The target is ribonuclease VapC from Actinomycetota.

Target sequence: MTSLVVDASAMFKCLVCEEWSREAVSILQRAEGLTAPDLLYAECANAIWKRVRRGLLVGSDADDLVAQLRAYPLQALPLGDLTADALRISLAFDHPIYGCYYVAAAIQSGHTLVTADRVLAKLARDVGLEERVVLLGEERS

Starting binder: MSERERRREALREMLEAARKARDSDPKEGARLYMEALERYEEAGGEPYYLEFLKRQNARALERGNEETIRYIIRDLREMIEE

Structure prediction before any mutation:
Amino acid sequence: MTSLVVDASAMFKCLVCEEWSREAVSILQRAEGLTAPDLLYAECANAIWKRVRRGLLVGSDADDLVAQLRAYPLQALPLGDLTADALRISLAFDHPIYGCYYVAAAIQSGHTLVTADRVLAKLARDVGLEERVVLLGEERS
Amino acid sequence: MSERERRREALREMLEAARKARDSDPKEGARLYMEALERYEEAGGEPYYLEFLKRQNARALERGNEETIRYIIRDLREMIEE
């Protein structure tokens, strides 16, 4: 069993049925532990807000989704503890800072990064995580 | 009929309900989906996926959210093939 760093793209697939939701739910369910930067909550809230704006959810759905998100046994990492490493990655690889927090969390924790974001998965591999990156929907050899 | 066969049959009923919600009657499709889900659970179906998504899936069916329903249908097809 593996402990994970979970990004917003993977977490949101466990809240709303999207492409690769079944894989996301299965991977998180099997994990020994779940870790994420505090940023995760802000990003999931923003994703919910976008769906409400588009008429895909109503306010009571949003409240339920926030409750479900908060029920996950996440070890939330303070952004302040990750910022120096995240910024070094961002500058070295020319990548926006937000994704770099997840890569920094994976480096500091030693956990496997789970994401549905192809660009973030590539960044994590380029930084040196290689086997400790799971991209949802990717075929394994 | 074995538990595995009952699980597969319940999944087919859920798939049919999702298609009904997509094509003609969202509320009836959502109701039938939830009934079939109960049979899936009674036949020993894994609760982890269903526990996390069942209210959202039922709401998506009931509201006719085409994009979400398409992913629900895809997932059910894959589960049936297992």

All structures here are computed, so every effect on binding is a prediction rather than a measurement.

## Mutant 1: positions 55 and 68

R55->H/T68->S changes two binder residues. R55, in helix 3, has no stable contact with the target, while T68, in helix 4, only grazes target C17. The pair is predicted to be beneficial, and this mutant becomes the parent, the best design so far and the basis for further edits.

H55 also lacks a stable contact, but S68 packs against C17 and hydrogen bonds to its backbone. Binder L50 takes over from Y48 against target V25 and Q29. The new hydrogen bond is a plausible reason, although this comparison cannot separate the edits.

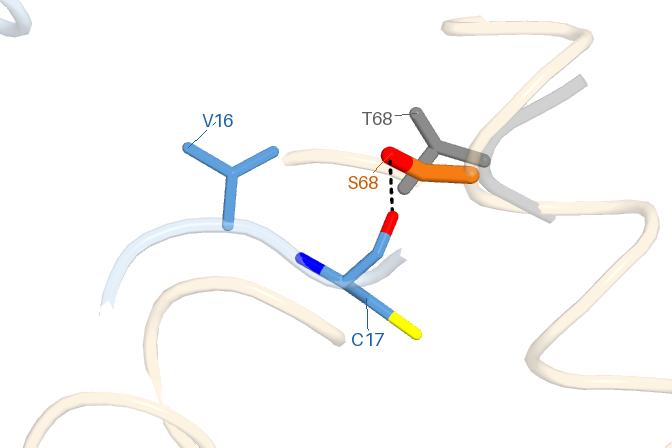
T68->S beside target V16 and C17, with the old side chain gray, the new one orange and target residues blue. Only one of the repeated predictions is pictured each time, with dashes for its possible hydrogen bonds; the text goes by what most predictions agree on, which may be fewer bonds.

## Mutant 2: position 71

Y71->V replaces a helix 4 ring that lies against target loop residues E18 and E19. Predicted affinity decreases, and the parent stays. The mutant has no reliable binding pose. Glutamates offer methylene groups for a ring to rest on, and valine is probably too short to cover them.

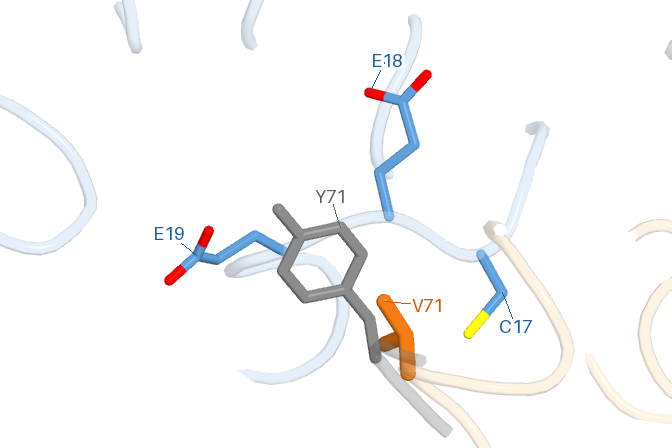
Y71->V with target C17, E18 and E19.

## Mutant 3: position 52

F52->Y adds a hydroxyl to a helix 3 ring that contacts target L15, D64, L65 and Q68. The edit is predicted to be deleterious and is dropped. Again the complex cannot be modeled with confidence. The hydroxyl may crowd the site or be buried without a partner, but there are no dependable contacts to confirm this.

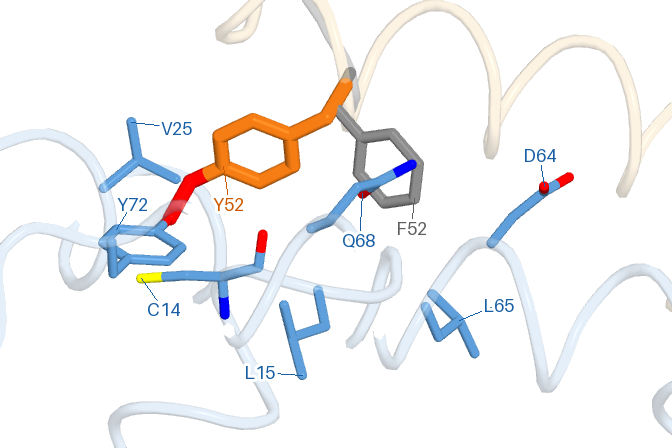
F52->Y with target residues including L15, D64, L65 and Q68.

## Mutant 4: position 56

Q56->N shortens a helix 3 side chain that rests on target L65. This is expected to enhance affinity, and the mutant becomes the parent.

N56 hydrogen bonds to the backbone of target L15 and to target Q68. The binder shifts, so that its F52 gains contacts with target C14, C17 and S21 while its L50 leaves V25, Q29 and Y72. The shorter amide probably reaches its partners in a position that also seats the phenyl ring well.

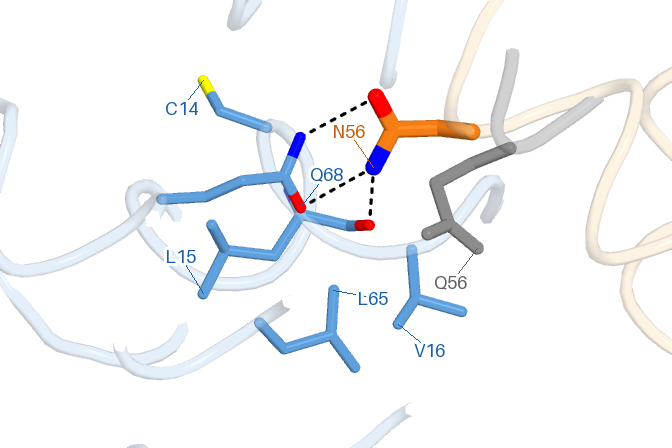
Q56->N with target C14, L15, V16, L65 and Q68.

## Mutant 5: position 53

L53->M alters a helix 3 residue that has no consistent target contact in the parent. The edit is predicted to stabilize the complex and is carried into the new parent. M53 has no consistent contact either, though binder Y48 now reaches target R30. An indirect adjustment of helix packing is possible, but the contacts do not establish the cause.

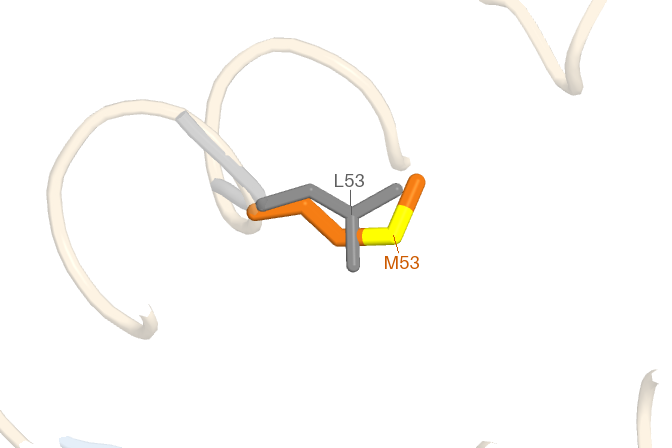
L53->M, with no target residue near enough to draw.

## Mutant 6: position 59

R59->Y removes a helix 3 arginine that packs against target D61 and D64 and forms salt bridges with both. It is expected to reduce affinity, so R59 stays.

Y59 touches and hydrogen bonds to D61 only. Binder E46 gains a hydrogen bond to target S26, but binder R63, N65 and E67 lose their links to target D61, L56 and R54, respectively. A neutral ring seems a poor substitute for a positive charge facing this acidic patch.

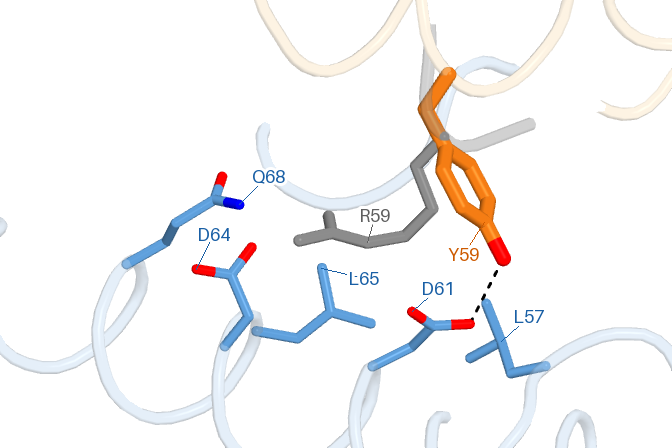
R59->Y with target residues including D61 and D64.

## Mutant 7: position 57

N57->Q lengthens a helix 3 residue that just brushes target C17. Predicted affinity falls, and the edit is discarded.

Q57 now packs against C17, and binder F52 picks up target V16. However, binder N65 loses target L56, and binder E67 loses its salt bridge to target R54. The added length may improve local packing at the expense of the interface's edge.

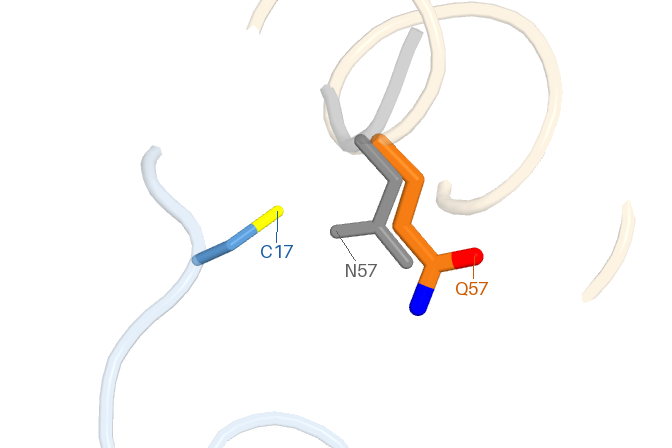
N57->Q beside target C17.

## Mutant 8: positions 52 and 71

F52->H/Y71->F changes two rings. In this parent, F52 sits against target C14, L15, C17, S21 and V25, and Y71 covers target E18 and E19. The combination is predicted to destabilize the complex, and neither edit is kept.

F71 retains the tyrosine's contacts. H52 hydrogen bonds to the backbone of target C14 and V16, but packs only against C14 and V25. Binder N56 gains contacts, while binder N65 and E67 again lose their partners. Reduced nonpolar packing at 52 is a likely cost, though the paired edits leave this unproven.

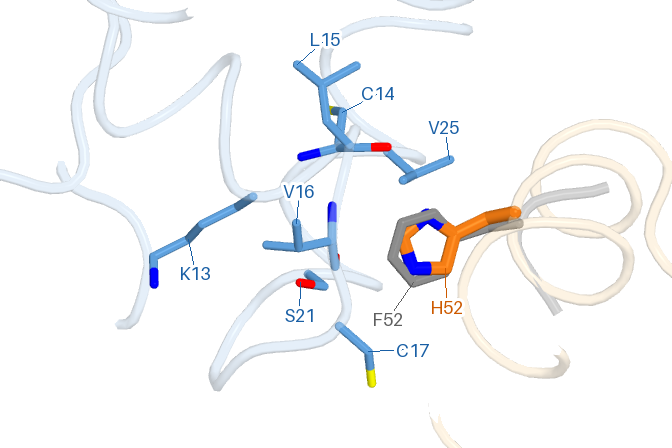
F52->H with target residues including C14, L15, V16 and V25.

## Mutant 9: position 63

R63->K swaps one positive side chain for another at a helix 3 salt bridge to target D61. The swap is predicted to be deleterious, and the parent is unchanged.

K63 keeps the salt bridge, yet the binder's N65 and E67 lose target L56 and R54. Arginine's longer reach and broader charged group may hold this end of the binder in better register. Charge alone does not account for the result.

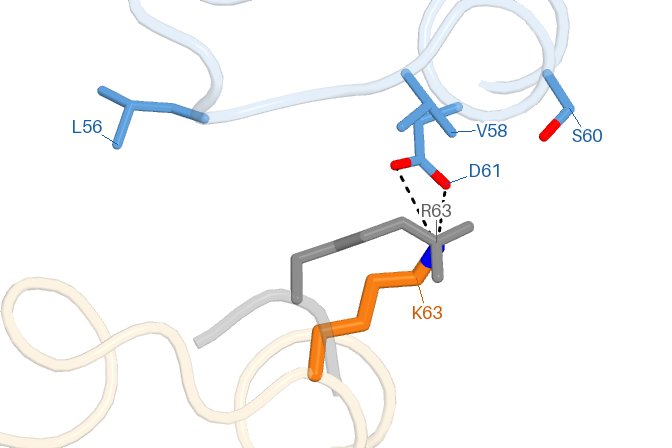
R63->K with target L56, V58, S60 and D61.

## Mutant 10: position 71

Y71->F, now alone, removes the hydroxyl from the ring on target E18 and E19. It is predicted to be neutral, and the parent keeps tyrosine. F71 contacts the same glutamates, suggesting that the ring matters and the hydroxyl adds little. This also points to F52->H as the main liability in mutant 8.

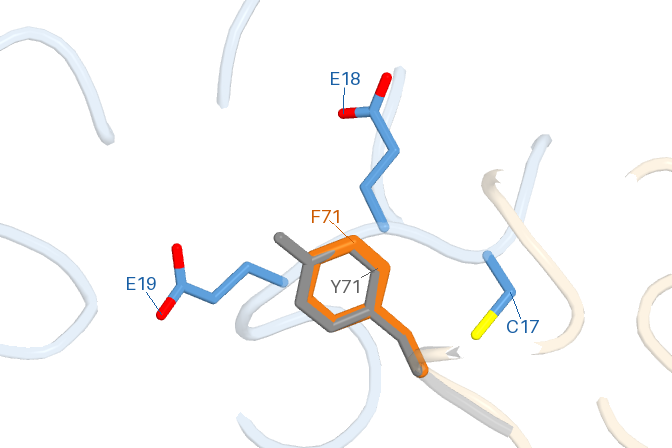
Y71->F with target C17, E18 and E19.

## Mutant 11: position 56

N56->Q restores the starting residue in place of an asparagine that packs against target L15 and hydrogen bonds to its backbone and to target Q68. Predicted affinity decreases sharply, and N56 is retained.

Q56 makes only glancing contact with target L15, V16, L57 and L65. The pose moves, with binder F52 leaving target C14 for L65 and binder L50 returning to target Q29 and Y72. This largely reverses the changes in mutant 4. Both residues are amides, so reach is probably what distinguishes them.

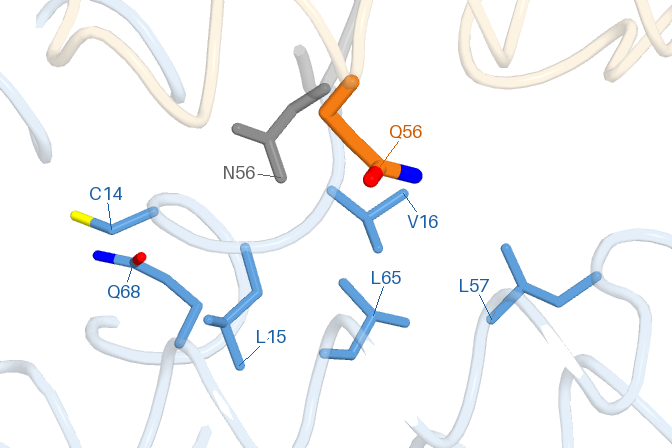
N56->Q with target residues including L15, V16, L65 and Q68.

## Mutant 12: position 72

I72->H puts a polar ring where a helix 4 isoleucine packs against target C17. Predicted affinity is essentially unchanged, and the parent stands.

H72 scarcely reaches C17, and binder N65 loses target L56, but binder N57 now contacts C17 and F52 adds target V16. These gains may offset the losses, leaving position 72 fairly tolerant.

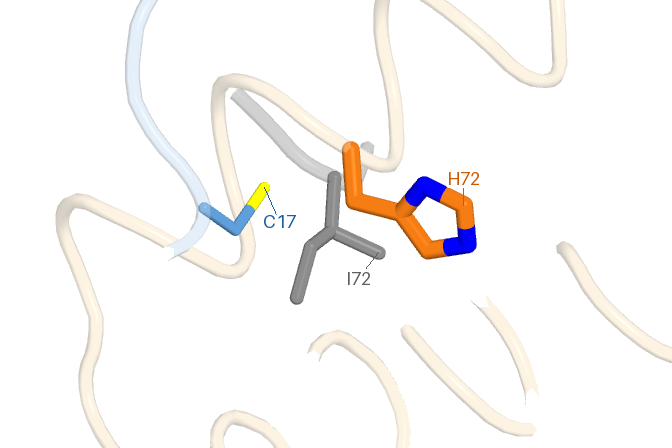
I72->H beside target C17.

## Mutant 13: positions 52 and 65

F52->H/N65->D edits both the ring against target C14, L15, C17, S21 and V25 and a binder loop residue against target L56. The pair is expected to reduce affinity and is not adopted.

H52 again trades packing for backbone hydrogen bonds, and D65 keeps only marginal contact with L56. Binder H55 gains a hydrogen bond to target D64, but the salt bridges from binder R59 to D64 and from binder E67 to target R54 disappear. Histidine is again suspect, so the effect of D65 remains unresolved.

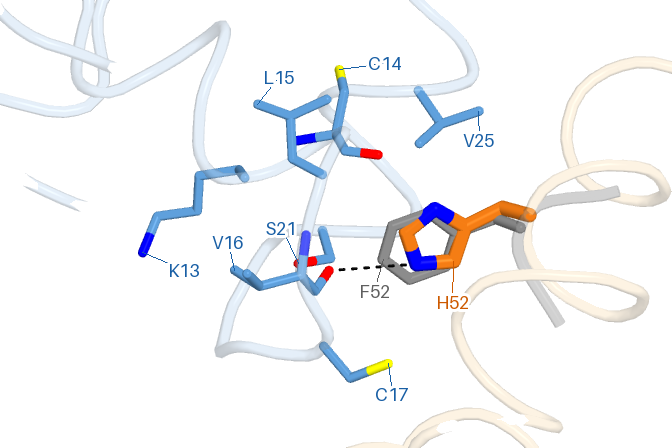
F52->H with target residues including C14, V16, C17 and V25.

## Mutant 14: position 52

F52->D substitutes a small acid for the ring that spans target C14, L15, C17, S21 and V25. It is predicted to be strongly deleterious and is rejected.

D52 abandons that patch and touches only target Q68. Binder E46 and Y49 lose target R22, and binder Y48 loses target R30. Aspartate is costly to remove from water and offers little nonpolar surface, which probably explains why the disruption spreads.

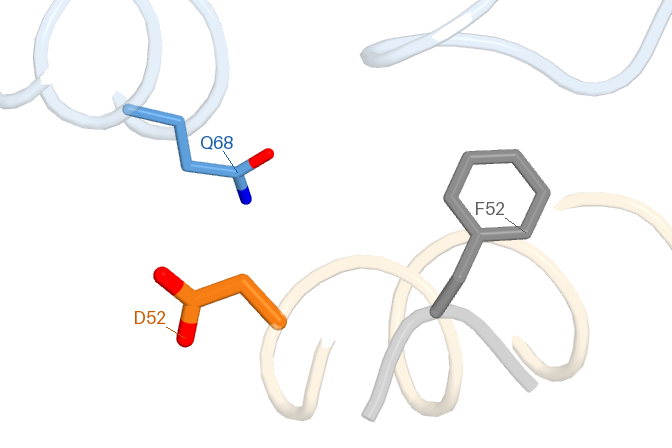
F52->D with target Q68, the old binder laid onto the new pose.

## Mutant 15: position 68

S68->T returns a methyl group to the residue that packs against target C17 and hydrogen bonds to its backbone. This is predicted to destabilize the complex substantially, so serine stays.

T68 still touches C17 but loses the hydrogen bond, and new packing by binder F52 and Y71 does not compensate. Threonine's branch may prevent the hydroxyl from aiming at the backbone. This single reversal supports serine as a real contributor to the predicted gain in mutant 1.

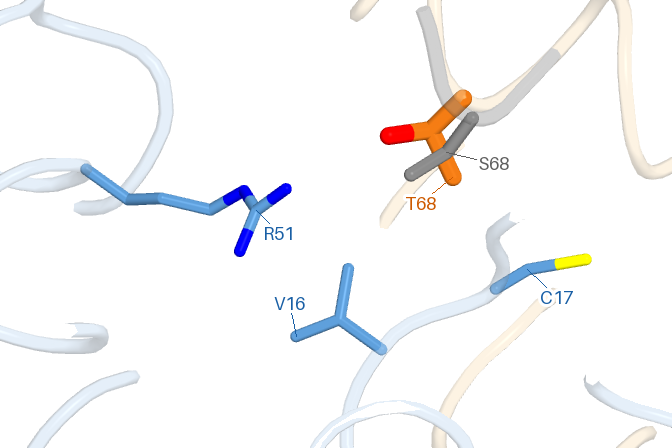
S68->T with target V16, C17 and R51.

## Mutant 16: position 52

F52->L keeps a nonpolar side chain at the patch formed by target C14, L15, C17, S21 and V25. The edit is expected to reduce affinity greatly, and the parent remains.

L52 reaches only target V16 and C17. Binder D75 gains contact with target R22, while binder Y48 loses target R30. Hydrophobicity alone appears insufficient. Taken with the tyrosine, histidine and aspartate results, this suggests a site suited to the size and shape of a plain phenyl ring.

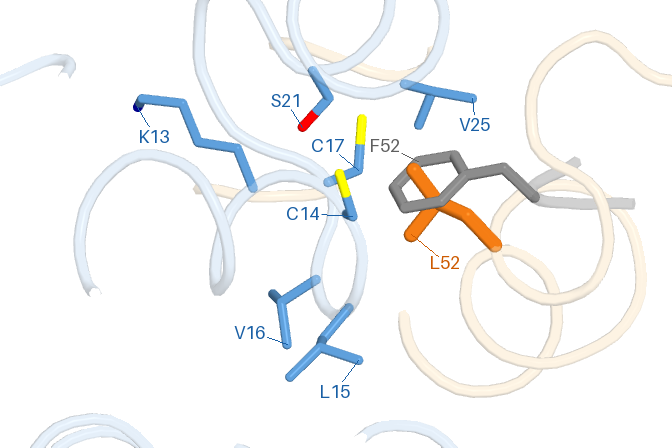
F52->L with target residues including C14, V16, C17 and V25.

## Mutant 17: position 56

N56->I exchanges the amide that hydrogen bonds to target Q68 and the L15 backbone for a branched hydrocarbon. Predicted affinity drops steeply, and the edit is set aside.

I56 packs against target V16, D61 and L65, but its side chain cannot hydrogen bond. Binder E46, R59 and E67 also lose salt bridges to target R22, D64 and R54, respectively. Together with the glutamine result, this suggests that the position needs polar groups at the right distance.

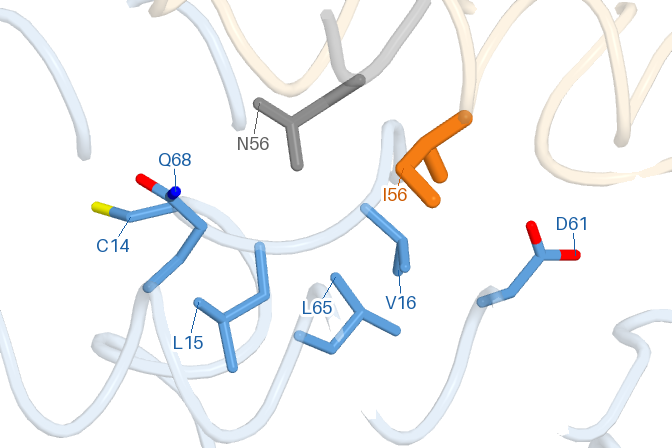
N56->I with target residues including L15, V16, D61, L65 and Q68.

## Mutant 18: position 48

Y48->M replaces a helix 3 ring lying against target Q29 and R30. The change is predicted to be neutral and is not carried forward.

M48 packs against Q29 and hydrogen bonds to it through the binder backbone. The contact with R30 goes, as does the salt bridge from binder E46 to target R22. This edge seems to accept alternative arrangements.

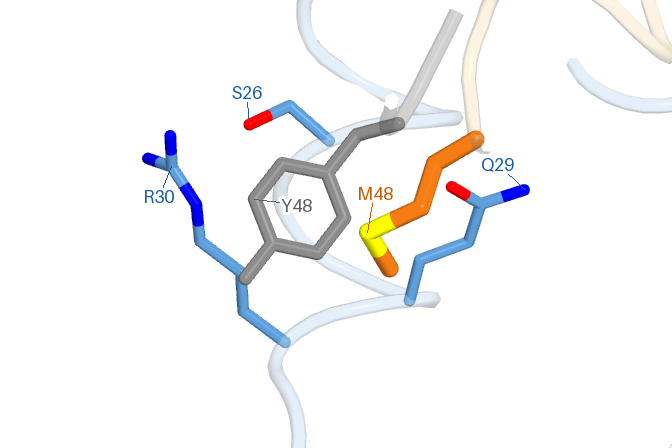
Y48->M with target S26, Q29 and R30.

## Mutant 19: positions 47 and 71

P47->I/Y71->G changes a helix 3 proline with no stable target contact and strips away the ring on target E18 and E19. The pair is predicted to be severely deleterious and is discarded.

No trustworthy pose emerges. Glycine removes the packing surface and tends to weaken helices, and the valine result makes position 71 the likelier cause. A contribution from I47 cannot be excluded.

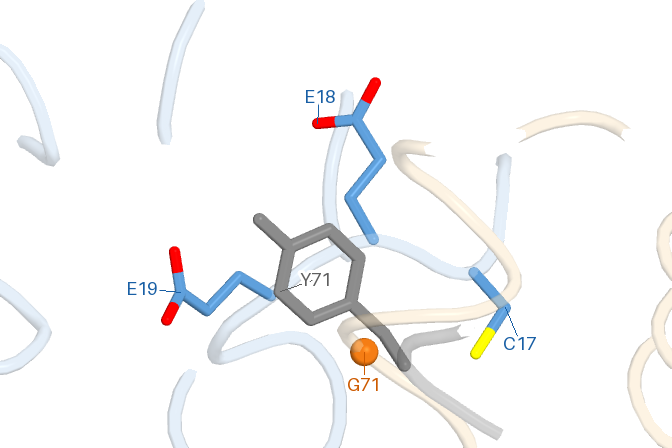
Y71->G with target C17, E18 and E19.

## What the target wants

The best design overall is mutant 5, which carries L53->M/R55->H/Q56->N/T68->S. Its modeled interface is confident, and its predicted affinity is far above that of the starting binder.

Final binder: MSERERRREALREMLEAARKARDSDPKEGARLYMEALERYEEAGGEPYYLEFMKHNNARALERGNEESIRYIIRDLREMIEE

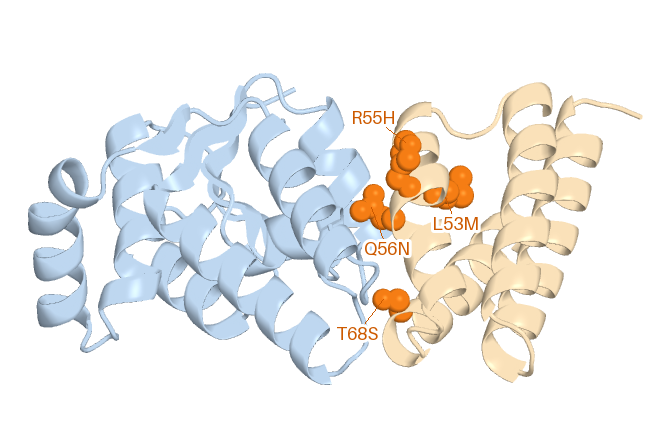
The final complex, with the target pale blue, the binder pale orange and side chains that differ from the start as orange spheres.

The predictions favor a binder that fits closely around target residues C14 to E19. Binder position 52 prefers phenylalanine against the largely nonpolar patch of target C14, L15, C17, S21 and V25. Positions 56 and 68 prefer short polar side chains that reach the target backbone, asparagine for L15 and serine for C17. Position 71 calls for an aromatic ring over target E18 and E19, with or without a hydroxyl.

Toward the edge, the predictions favor arginines at binder 59 and 63, facing the acidic patch of target D61 and D64. Binder positions 48 and 72 each tolerate the substitution tried. M53 is favored for unclear reasons, and H55 is never tested alone.

The changes to avoid, by these predictions, are replacing the phenyl ring at 52, shrinking 71, putting a longer or nonpolar residue at 56, lengthening 57, branching 68 and giving up either arginine. Even one added methyl or methylene group can cost a backbone hydrogen bond and markedly lower predicted affinity.